Supplementary Note: Sequential substitutions in a 65-residue minibinder against the lipoprotein GldH

The target was the gliding motility lipoprotein GldH from a Flavobacteriaceae bacterium, and the sequence used may represent a single domain of it.

Target sequence: MRGFSFILITFFVLILSCKDEDTLYSSHIETKGAWLKNEPIKASLEINESPIDIYLILKLNEDYPFSNIYLLSNISSPDLKITDTISFKFDYSKNKSLLSRQMRIKTFRIPIHKNMNLNERTSVEISHAVRFIDSTRPVMKLEGILDVGILVNKSNEEI

Starting minibinder sequence: MKIEKIDEEPDIEFYLVTDDSGKPKYVLMKAKSSALGKSNVGEAYQGNSDDEELFEKAKEIIEKQ

Here is the predicted structure of the unmutated complex.
């Protein structure tokens, strides 16, 4: 008879321990097959607590011709402006589960900032910074990107 | 090698790096205000040039500007 009550208590503990929604902000846009240079992905954050982690989420198809991408991140508030350059290499061999069964679409989670302390309303803008090597002009239409998103998580203990 | 400033946007400057043969090898970008202790010079071109010595020398020169 007491075994039933112990099982119920265990379920309650598991349910209460299942608070893992650390997402503070999430948004994305469908790019219709190309990410435009003049259309950065934007986030407006109200942060009462820190630290936070900021990620860019990219969904690519086989039309993306490069093994890497170059990004520009701008973080601004009334008193602060921070510009960072990011280089990311797409390592398909290390993500075989993404390659083996997902036809021609691959999703990557690109770290932009980790353990960042923000205390006020803050704007985040992320764009690609790819240029042609020969003409040096911007690649206005970066083909092979289906979706671009920003994910902001509360920085937590991960094991 | 030759390093030329080729363009400027509100927060960033762009540089072309050519090798001794006159071949374009890199376009590098420099953030005008560095943040969070990260490098403020990175690559910004369509391609994957593989001249590590040239890249590191150019990056070092641009960072000092």
């Amino acid at each position: 008879m007491r075994g039933f009550s112990f099982i119920l208590i265990t379920f309650f503990v598991l349910i209460l321990s299942c608070k893992d929604e650390d997402t503070l902000y999430s948004s994305h846009i469908e790019t219709k097959g190309a990410w435009l240079k003049n259309e950065p992905i934007k986030a407006s954050l109200e942060i009462n607590e820190s630290p936070i982690d900021i990620y860019l989420i990219l969904k690519l198809n086989e039309d993306y011709p490069f093994s890497n991408i170059y990004l520009l991140s701008n973080i601004s508030s009334p008193d602060l402006k921070i510009t960072d350059t990011i280089s990311f290499k797409f390592d398909y061999s290390k993500n075989k589960s993404l390659l083996s069964r997902q036809m021609r679409i691959k999703t990557f989670r690109i770290p932009i900032h980790k353990n960042m302390n923000l205390n006020e309303r803050t704007s985040v803008e992320i764009s690609h910074a790819v240029r042609f090597i020969d003409s040096t002009r911007p690649v206005m239409k970066l083909e092979g990107i289906l979706d671009v998103g920003i994910l902001v998580n509360k920085s937590n203990e991960e094991i | 090698m030759k390093i030329e400033k080729i363009d400027e946007e509100p927060d960033i400057e762009f540089y072309l790096v050519t090798d001794d043969s006159g071949k374009p090898k890199y376009v590098l970008m420099k953030a005008k205000s560095s943040a969070l202790g990260k490098s403020n010079v990175g690559e910004a071109y369509q391609g994957n040039s593989d001249d590590e010595e040239l890249f590191e020398k150019a990056k070092e020169i641009i960072e000092k500007q």

All structures and all effects on binding described here were computed; none was measured.

The first design combined two substitutions in neighboring binder strands, p.Leu16Thr/Val27Trp. Computed binding went down sharply, and the starting sequence remained the template. In the template, Leu16 packed against target Thr136 and Val27 against target Ile133. With Thr16 and Trp27 in place, the model reached no dependable placement on the target, so no new contacts can be described. Exchanging a greasy side chain for a smaller, more polar one and a modest one for a bulky aromatic may both have disturbed this packing, but the pair was not separated.

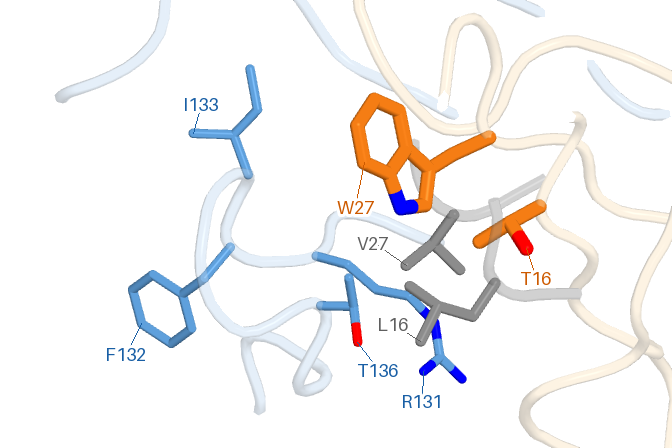
Close-up of p.Leu16Thr/Val27Trp near target Arg131, Phe132, Ile133 and Thr136, with the old side chains in gray, the new ones in orange and the target residues in blue. Dashes in these pictures mark polar contacts in a single prediction; the text goes by what most predictions agree on, which may be fewer bonds.

The second design carried p.Ser33Tyr, in a binder loop. It ranked worse than the template, which was kept. The Ser33 side chain had hydrogen-bonded to the backbone of target Lys81; Tyr33 lay against Lys81 instead, without that bond. Elsewhere, Val27 lost its packing on target Ile133 and Glu43 its hydrogen bond to target Tyr70. A plausible reading is that the much larger aromatic ring could not be taken in at this position without cost to the rest of the interface.

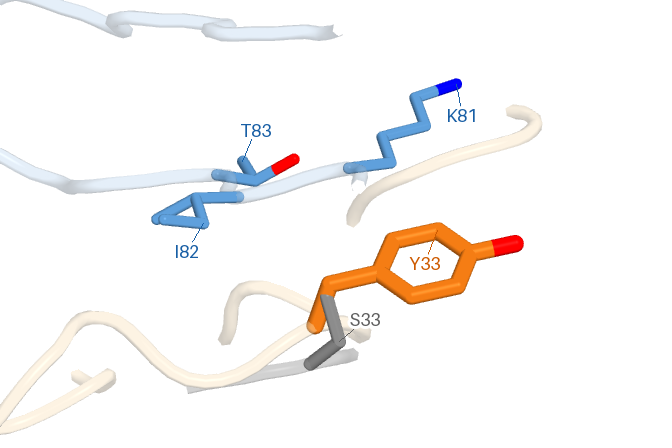
Close-up of p.Ser33Tyr with target Lys81, Ile82 and Thr83.

Next came p.Leu16Ala/Met29Tyr, again in two adjacent binder strands. The score fell far below that of the template, which stayed unchanged. Leu16 had packed on target Thr136, and Met29 on target Thr85 and Ala129. The variant had no reliable modelled pose, leaving its contacts unknown. Ala16 offers less greasy surface than leucine, which could have weakened the packing, although the contribution of Tyr29 cannot be told apart from it.

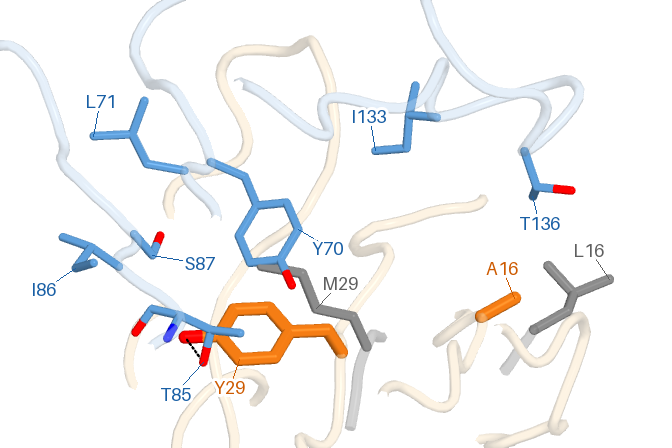
Close-up of p.Leu16Ala/Met29Tyr with surrounding target residues, including Tyr70, Thr85, Ile133 and Thr136.

The substitution p.Ala44Leu was then tested alone, in the loop after the fourth binder strand. This design was inferior by the score, and the template was retained. Ala44 had paired with target Arg131 through a hydrogen bond between the two backbones. Leucine can in principle make the same bond, since its backbone is the same, but no trustworthy placement emerged for the variant. Its extra bulk may have been hard to fit where the two chains run so close.

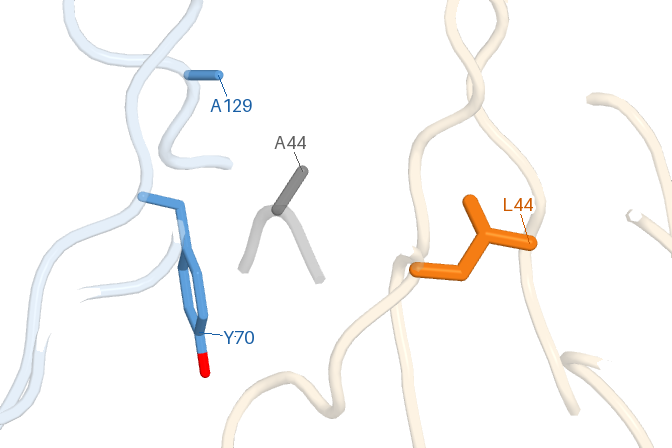
Close-up of p.Ala44Leu near target Tyr70 and Ala129, with the variant laid onto the earlier design's pose.

In the following design, p.Asp11Gln altered a loop between the first two binder strands. The modelled interaction became weaker, so the template stood. Asp11 had formed a salt bridge with target Lys81 and packed on target Thr83. Gln11 is polar but uncharged and cannot form that salt bridge, a likely contributor to the predicted loss. The position of the variant on the target was itself uncertain.

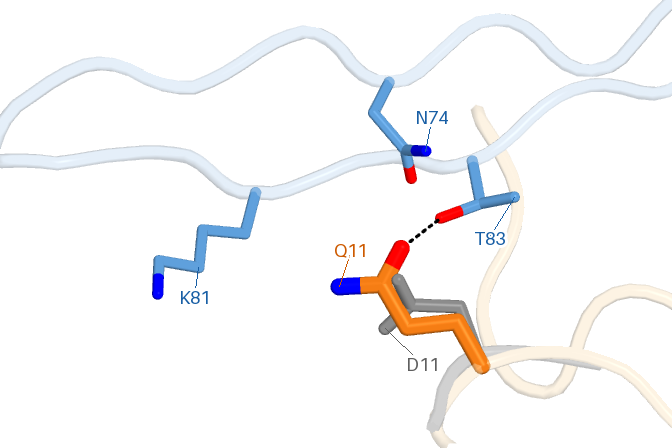
Close-up of p.Asp11Gln with target Asn74, Lys81 and Thr83.

Two substitutions, p.Lys38Gln/Glu43Asn, were introduced together, the first in a loop and the second in the fourth binder strand. The result was a predicted loss, and neither was carried forward. The Lys38 side chain had hydrogen-bonded to the backbone of target Ile112, while Glu43 had both packed on and hydrogen-bonded to target Tyr70. The model found no settled arrangement for the variant. Asn43 is shorter than glutamate and may have covered the tyrosine ring less well, but Gln38 could equally have mattered.

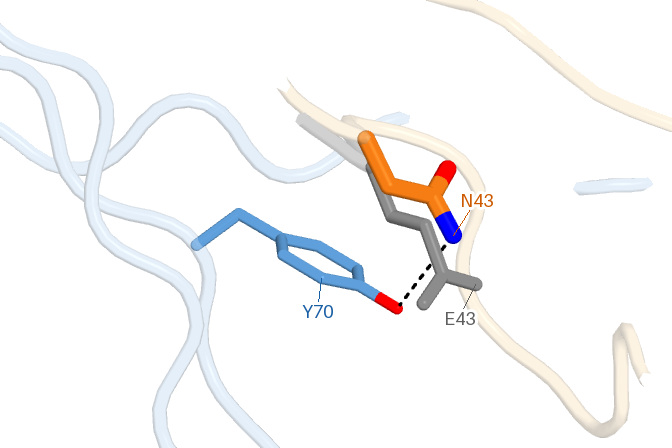
Close-up of p.Glu43Asn beside target Tyr70.

Position 43 was changed again, this time alone, as p.Glu43Tyr. The design ranked better than the starting sequence and became the new template. Glutamate's hydrogen bond to target Tyr70 was gone, yet Tyr43 still packed on that residue. Contact between two aromatic side chains probably suited this site better than a charged one did. The gain was not free of losses: Gln46 swapped its backbone pairing with target Arg131 for a backbone hydrogen bond to Tyr70 and left target Phe66, and Val27 no longer packed on target Ile133.

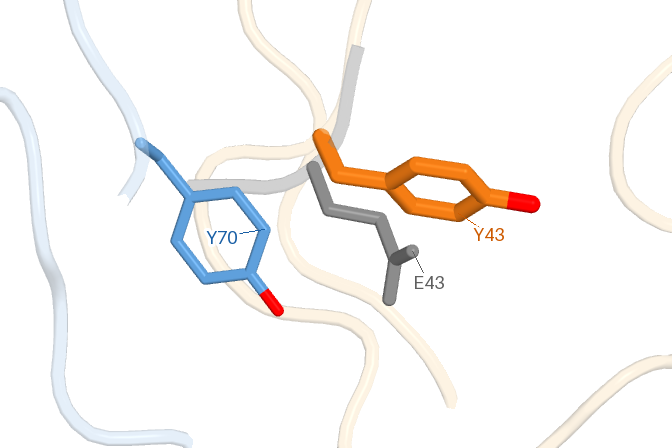
Close-up of p.Glu43Tyr beside target Tyr70.

On this Tyr43 template, p.Phe14Tyr/Ala44Gln was introduced, with position 14 in the second binder strand and position 44 in the loop. Computed binding dropped heavily, and the template was kept. Tyr14 still packed on target Arg131, as Phe14 had. Ala44, however, had packed on Arg131 and bonded to it backbone to backbone, whereas Gln44 made only slight contact with target Tyr70. The whole binder shifted, and Tyr43 and Gln46 both lost their contacts with Tyr70. The larger, polar Gln44 may have been poorly accommodated in the close backbone pairing, although the two substitutions were not tested apart.

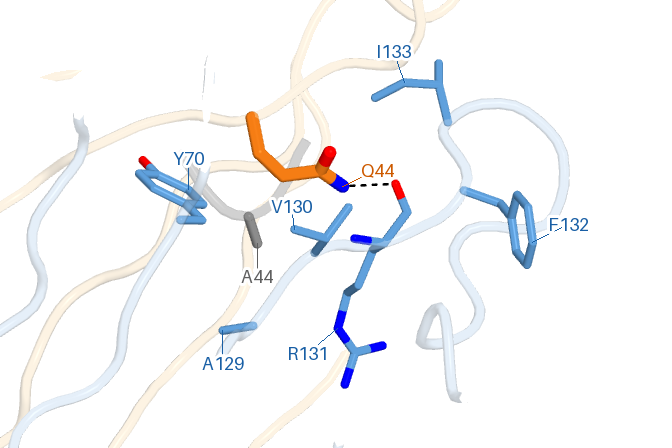
Close-up of p.Ala44Gln around target Tyr70, Arg131 and Ile133, with the old binder laid onto the new pose.

The design that followed bore p.Thr18Val in the second binder strand, at a position with no steady contact to the target. It scored below the template, which did not change. Val18 touched the target no more than Thr18 had. Elsewhere, Val27 gained packing on target Thr136, and Gln46 gained packing on target Phe66 and Val130 but lost its backbone hydrogen bond to target Tyr70. These mostly favorable shifts do not account for the predicted loss, and its cause remains open.

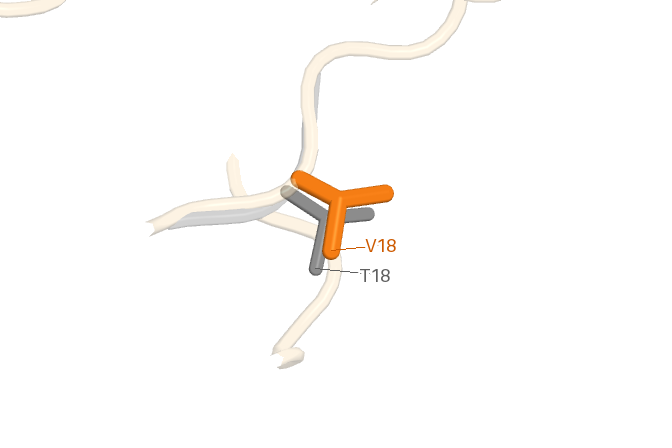
Close-up of p.Thr18Val, with no target residue near enough to be drawn.

Then p.Val27Ile/Tyr45Ser paired a substitution in the third binder strand with one in the loop after the fourth. The modelled interaction grew stronger, and both substitutions entered the template. Val27 had packed only on target Arg131; Ile27 reached Arg131, Ile133 and Thr136. Ser45 kept the contact with Ile133 that Tyr45 had made. Leu36 also gained packing on target Met116 and a backbone hydrogen bond to target Asp84, while Gln46 regained target Phe66 but lost its backbone bond to Tyr70. The slightly longer greasy side chain at position 27 plausibly helped, though the share of each substitution is unknown.

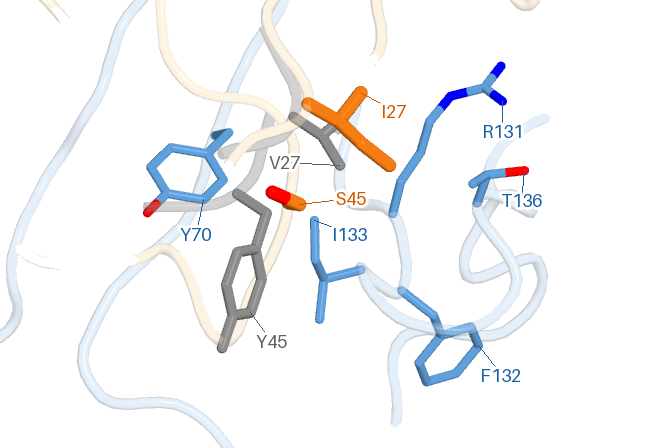
Close-up of p.Val27Ile/Tyr45Ser with target Tyr70, Arg131, Phe132, Ile133 and Thr136.

Two loop positions were changed together in p.Asp11Asn/Ser33Asn. This design was inferior by the score, and the template held. Asn11 kept the hydrogen bond to target Asn74 and packed on target Thr83, but the salt bridge from Asp11 to target Lys81 disappeared, as expected when a negative charge is removed. Ser33 had hydrogen-bonded to both the side chain and the backbone of Thr83; Asn33 only grazed that residue. Leu36 also lost its contacts with target Ile82, Asp84 and Met116. Which substitution cost more cannot be said.

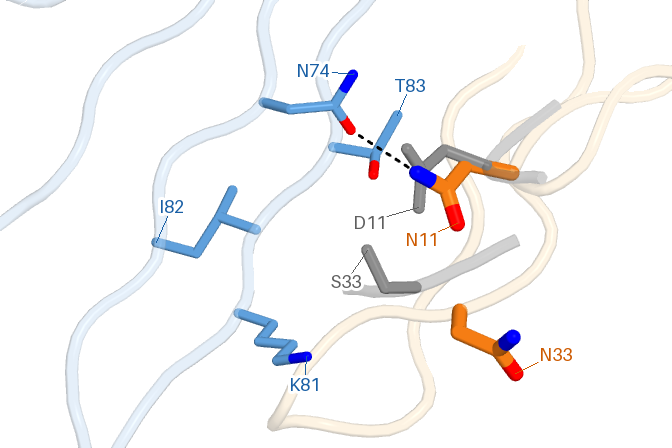
Close-up of p.Asp11Asn/Ser33Asn with target Asn74, Lys81, Ile82 and Thr83.

The next pair, p.Ile12Ala/Tyr26His, lay in the second and third binder strands. It ranked better than its predecessor, and both substitutions were carried forward. Ala12 still packed on target Leu72 despite being much smaller than isoleucine, and His26, like Tyr26, made only marginal contact with target Ile133. Met29 gained packing on Leu72, perhaps using space that the smaller Ala12 left free. Ser33 exchanged its hydrogen bond to the Thr83 backbone for packing on that residue. These changes are modest, and they do not show which substitution brought the predicted gain.

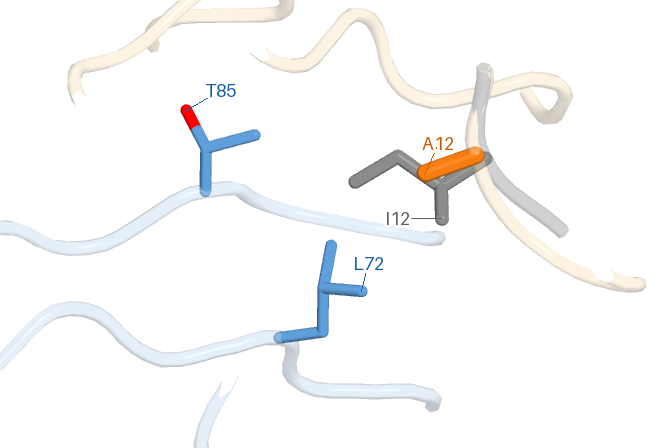
Close-up of p.Ile12Ala with target Leu72 and Thr85.

With Ala12 and His26 now in the template, p.His26Phe/Ala31Asn altered two positions in the third binder strand. A predicted loss followed, and the template was left as it was. Phe26 touched target Ile133 as lightly as His26 had. Asn31 seemed to gain: it kept the packing on target Thr83, added target Asp84 and placed a side-chain hydrogen bond on the Thr83 backbone. Yet Asp11 lost its hydrogen bond to target Asn74, and Ser33 its packing on Thr83. The larger polar side chain at position 31 may have displaced these neighbors, which would fit the lower rank.

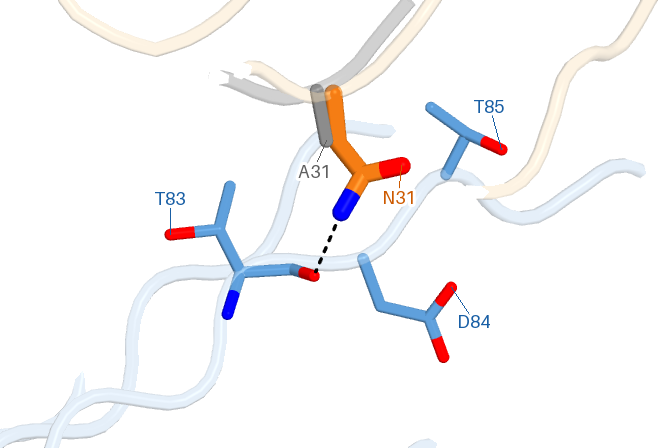
Close-up of p.Ala31Asn with target Thr83, Asp84 and Thr85.

Both substitutions in p.Ala35Ser/Gln46Ala fell in binder loops. The score was essentially level with that of the template, and neither was adopted. Ser35 formed a hydrogen bond to target Asp84, where Ala35 had made only faint contacts. Ala46 kept the packing on target Phe66 and the backbone-to-backbone bond with target Arg131. That bond does not depend on the side chain, which may explain why shortening residue 46 appeared to cost so little.

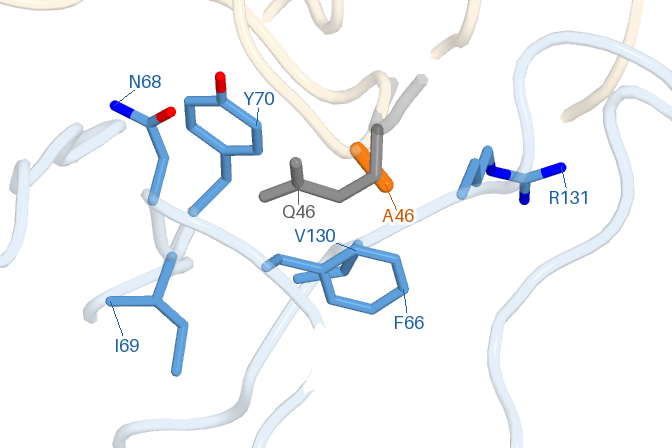
Close-up of p.Gln46Ala with nearby target residues, including Phe66, Tyr70 and Arg131.

A reversal of charge, p.Glu9Lys, was made in the first binder strand. Computed binding declined, and the template was retained. Glu9 had formed salt bridges with target Lys37 and Arg131. Lys9 could form neither and instead brought a second positive charge close to Arg131, so repulsion between like charges is the probable reason. Met29 also lost its packing on target Tyr70, and Ser33 its packing on target Thr83.

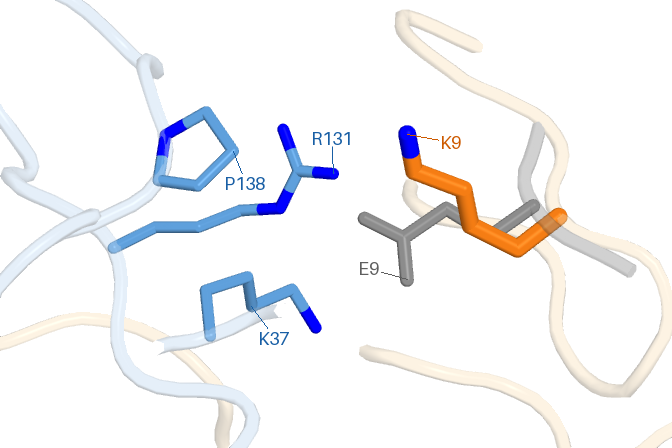
Close-up of p.Glu9Lys with target Lys37, Arg131 and Pro138.

The loop pair p.Asn40Leu/Gln46Tyr was tried next. It ranked far worse, and the template did not change. Leu40 looked favorable in isolation, packing on target Thr85 and hydrogen-bonding to it through its backbone, where Asn40 had barely made contact. Tyr46 kept target Phe66 and added target Ile133. However, the backbone pairings of both Ala44 and residue 46 with target Arg131 were lost, as was the packing of Ser33 on target Thr83. The bulk of Tyr46 may have pushed the loop away from Arg131, although Leu40 could have contributed.

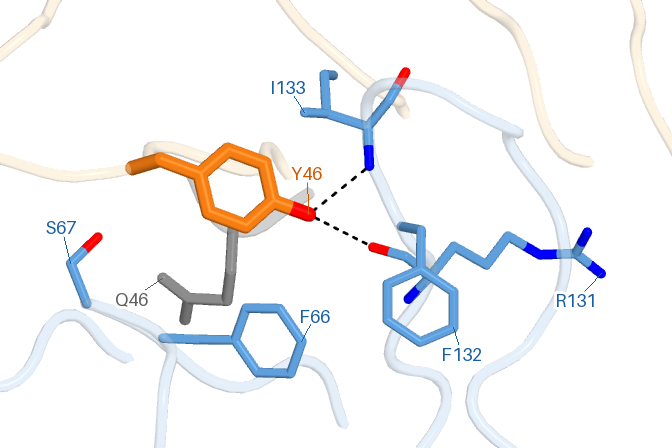
Close-up of p.Gln46Tyr with target Phe66, Arg131 and Ile133 among its neighbors, and the old binder laid onto the new pose.

Another design joined p.Ile27Asn/Ser45Phe, in the third binder strand and the nearby loop. The modelled interaction weakened greatly, and the template stood. Ile27 had packed on target Arg131, Ile133 and Thr136; Asn27 kept only Arg131 and added a side-chain hydrogen bond to the backbone of target Phe132. Phe45 still packed on Ile133, but Pro24 lost that residue and Ser33 lost target Thr83. A new hydrogen bond from Asn48 to target Ser67 did not compensate. Putting a polar group in a greasy contact probably hurt, with the effect of Phe45 unresolved.

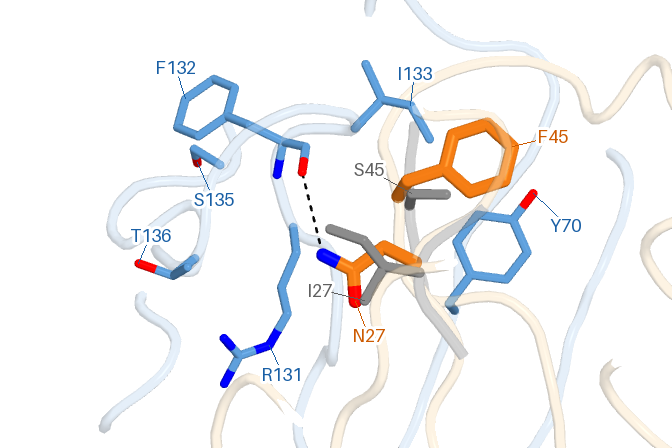
Close-up of p.Ile27Asn/Ser45Phe with surrounding target residues, including Arg131, Phe132, Ile133 and Thr136.

The design p.Phe14Ser/Ser45Phe again placed phenylalanine at position 45, now with a change in the second binder strand. It fell far below the template by the score and was not carried forward. Phe14 had packed on target Arg131 and Ser45 on target Ile133, but the variant had no well-defined modelled pose. Serine is too small and polar to replace the broad contact of Phe14, a likely part of the loss; Phe45 may have added to it.

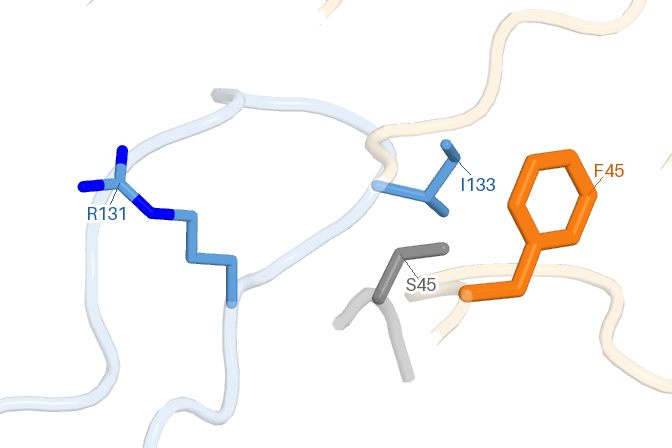
Close-up of p.Ser45Phe near target Arg131 and Ile133, with the variant laid onto the earlier design's pose.

With all designs compared, the best was the template that had stood since p.Ile12Ala/Tyr26His. It differed from the starting sequence by p.Ile12Ala/Tyr26His/Val27Ile/Glu43Tyr/Tyr45Ser and ranked far better, with a confidently predicted interface.

Final minibinder sequence: MKIEKIDEEPDAEFYLVTDDSGKPKHILMKAKSSALGKSNVGYASQGNSDDEELFEKAKEIIEKQ

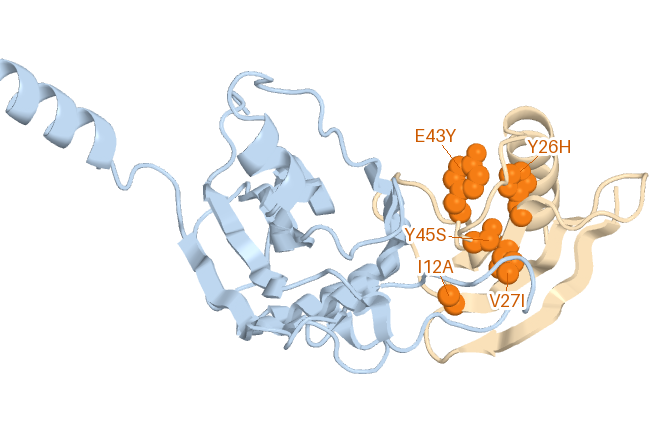
The whole final complex, with the target in pale blue, the binder in pale orange and the side chains that differ from the start shown as orange spheres.

Taken together, the predictions favored a binder that matched three features of GldH. The first was positive charge. Acidic side chains at binder positions 7 and 9 faced target Arg131, with Glu9 also reaching Lys37, and Asp11 faced Lys81. Reversing the charge at position 9 or neutralizing position 11 with glutamine lowered the rank; asparagine at 11 did so only alongside a second change.

The second was a greasy and aromatic surface. Tyrosine at position 43 suited target Tyr70, and isoleucine at 27 covered Arg131, Ile133 and Thr136, whereas designs with tryptophan or asparagine at 27 fared much worse, always with a partner substitution. Leu16 and Phe14 are best kept on present evidence, though their replacements were likewise never tested alone. Alanine sufficed at position 12 against Leu72.

The third was a close approach of backbones at Arg131. Small Ala44 was favored there, as leucine alone and glutamine in a pair both ranked lower. Position 46 appeared to tolerate alanine, while tyrosine there accompanied a large loss. Small residues were also preferred at 33, beside Thr83, and probably at 31 and 45. Finally, p.Thr18Val is a reminder that a position without target contact can still affect the predicted outcome, and that a new contact alone does not ensure a better rank.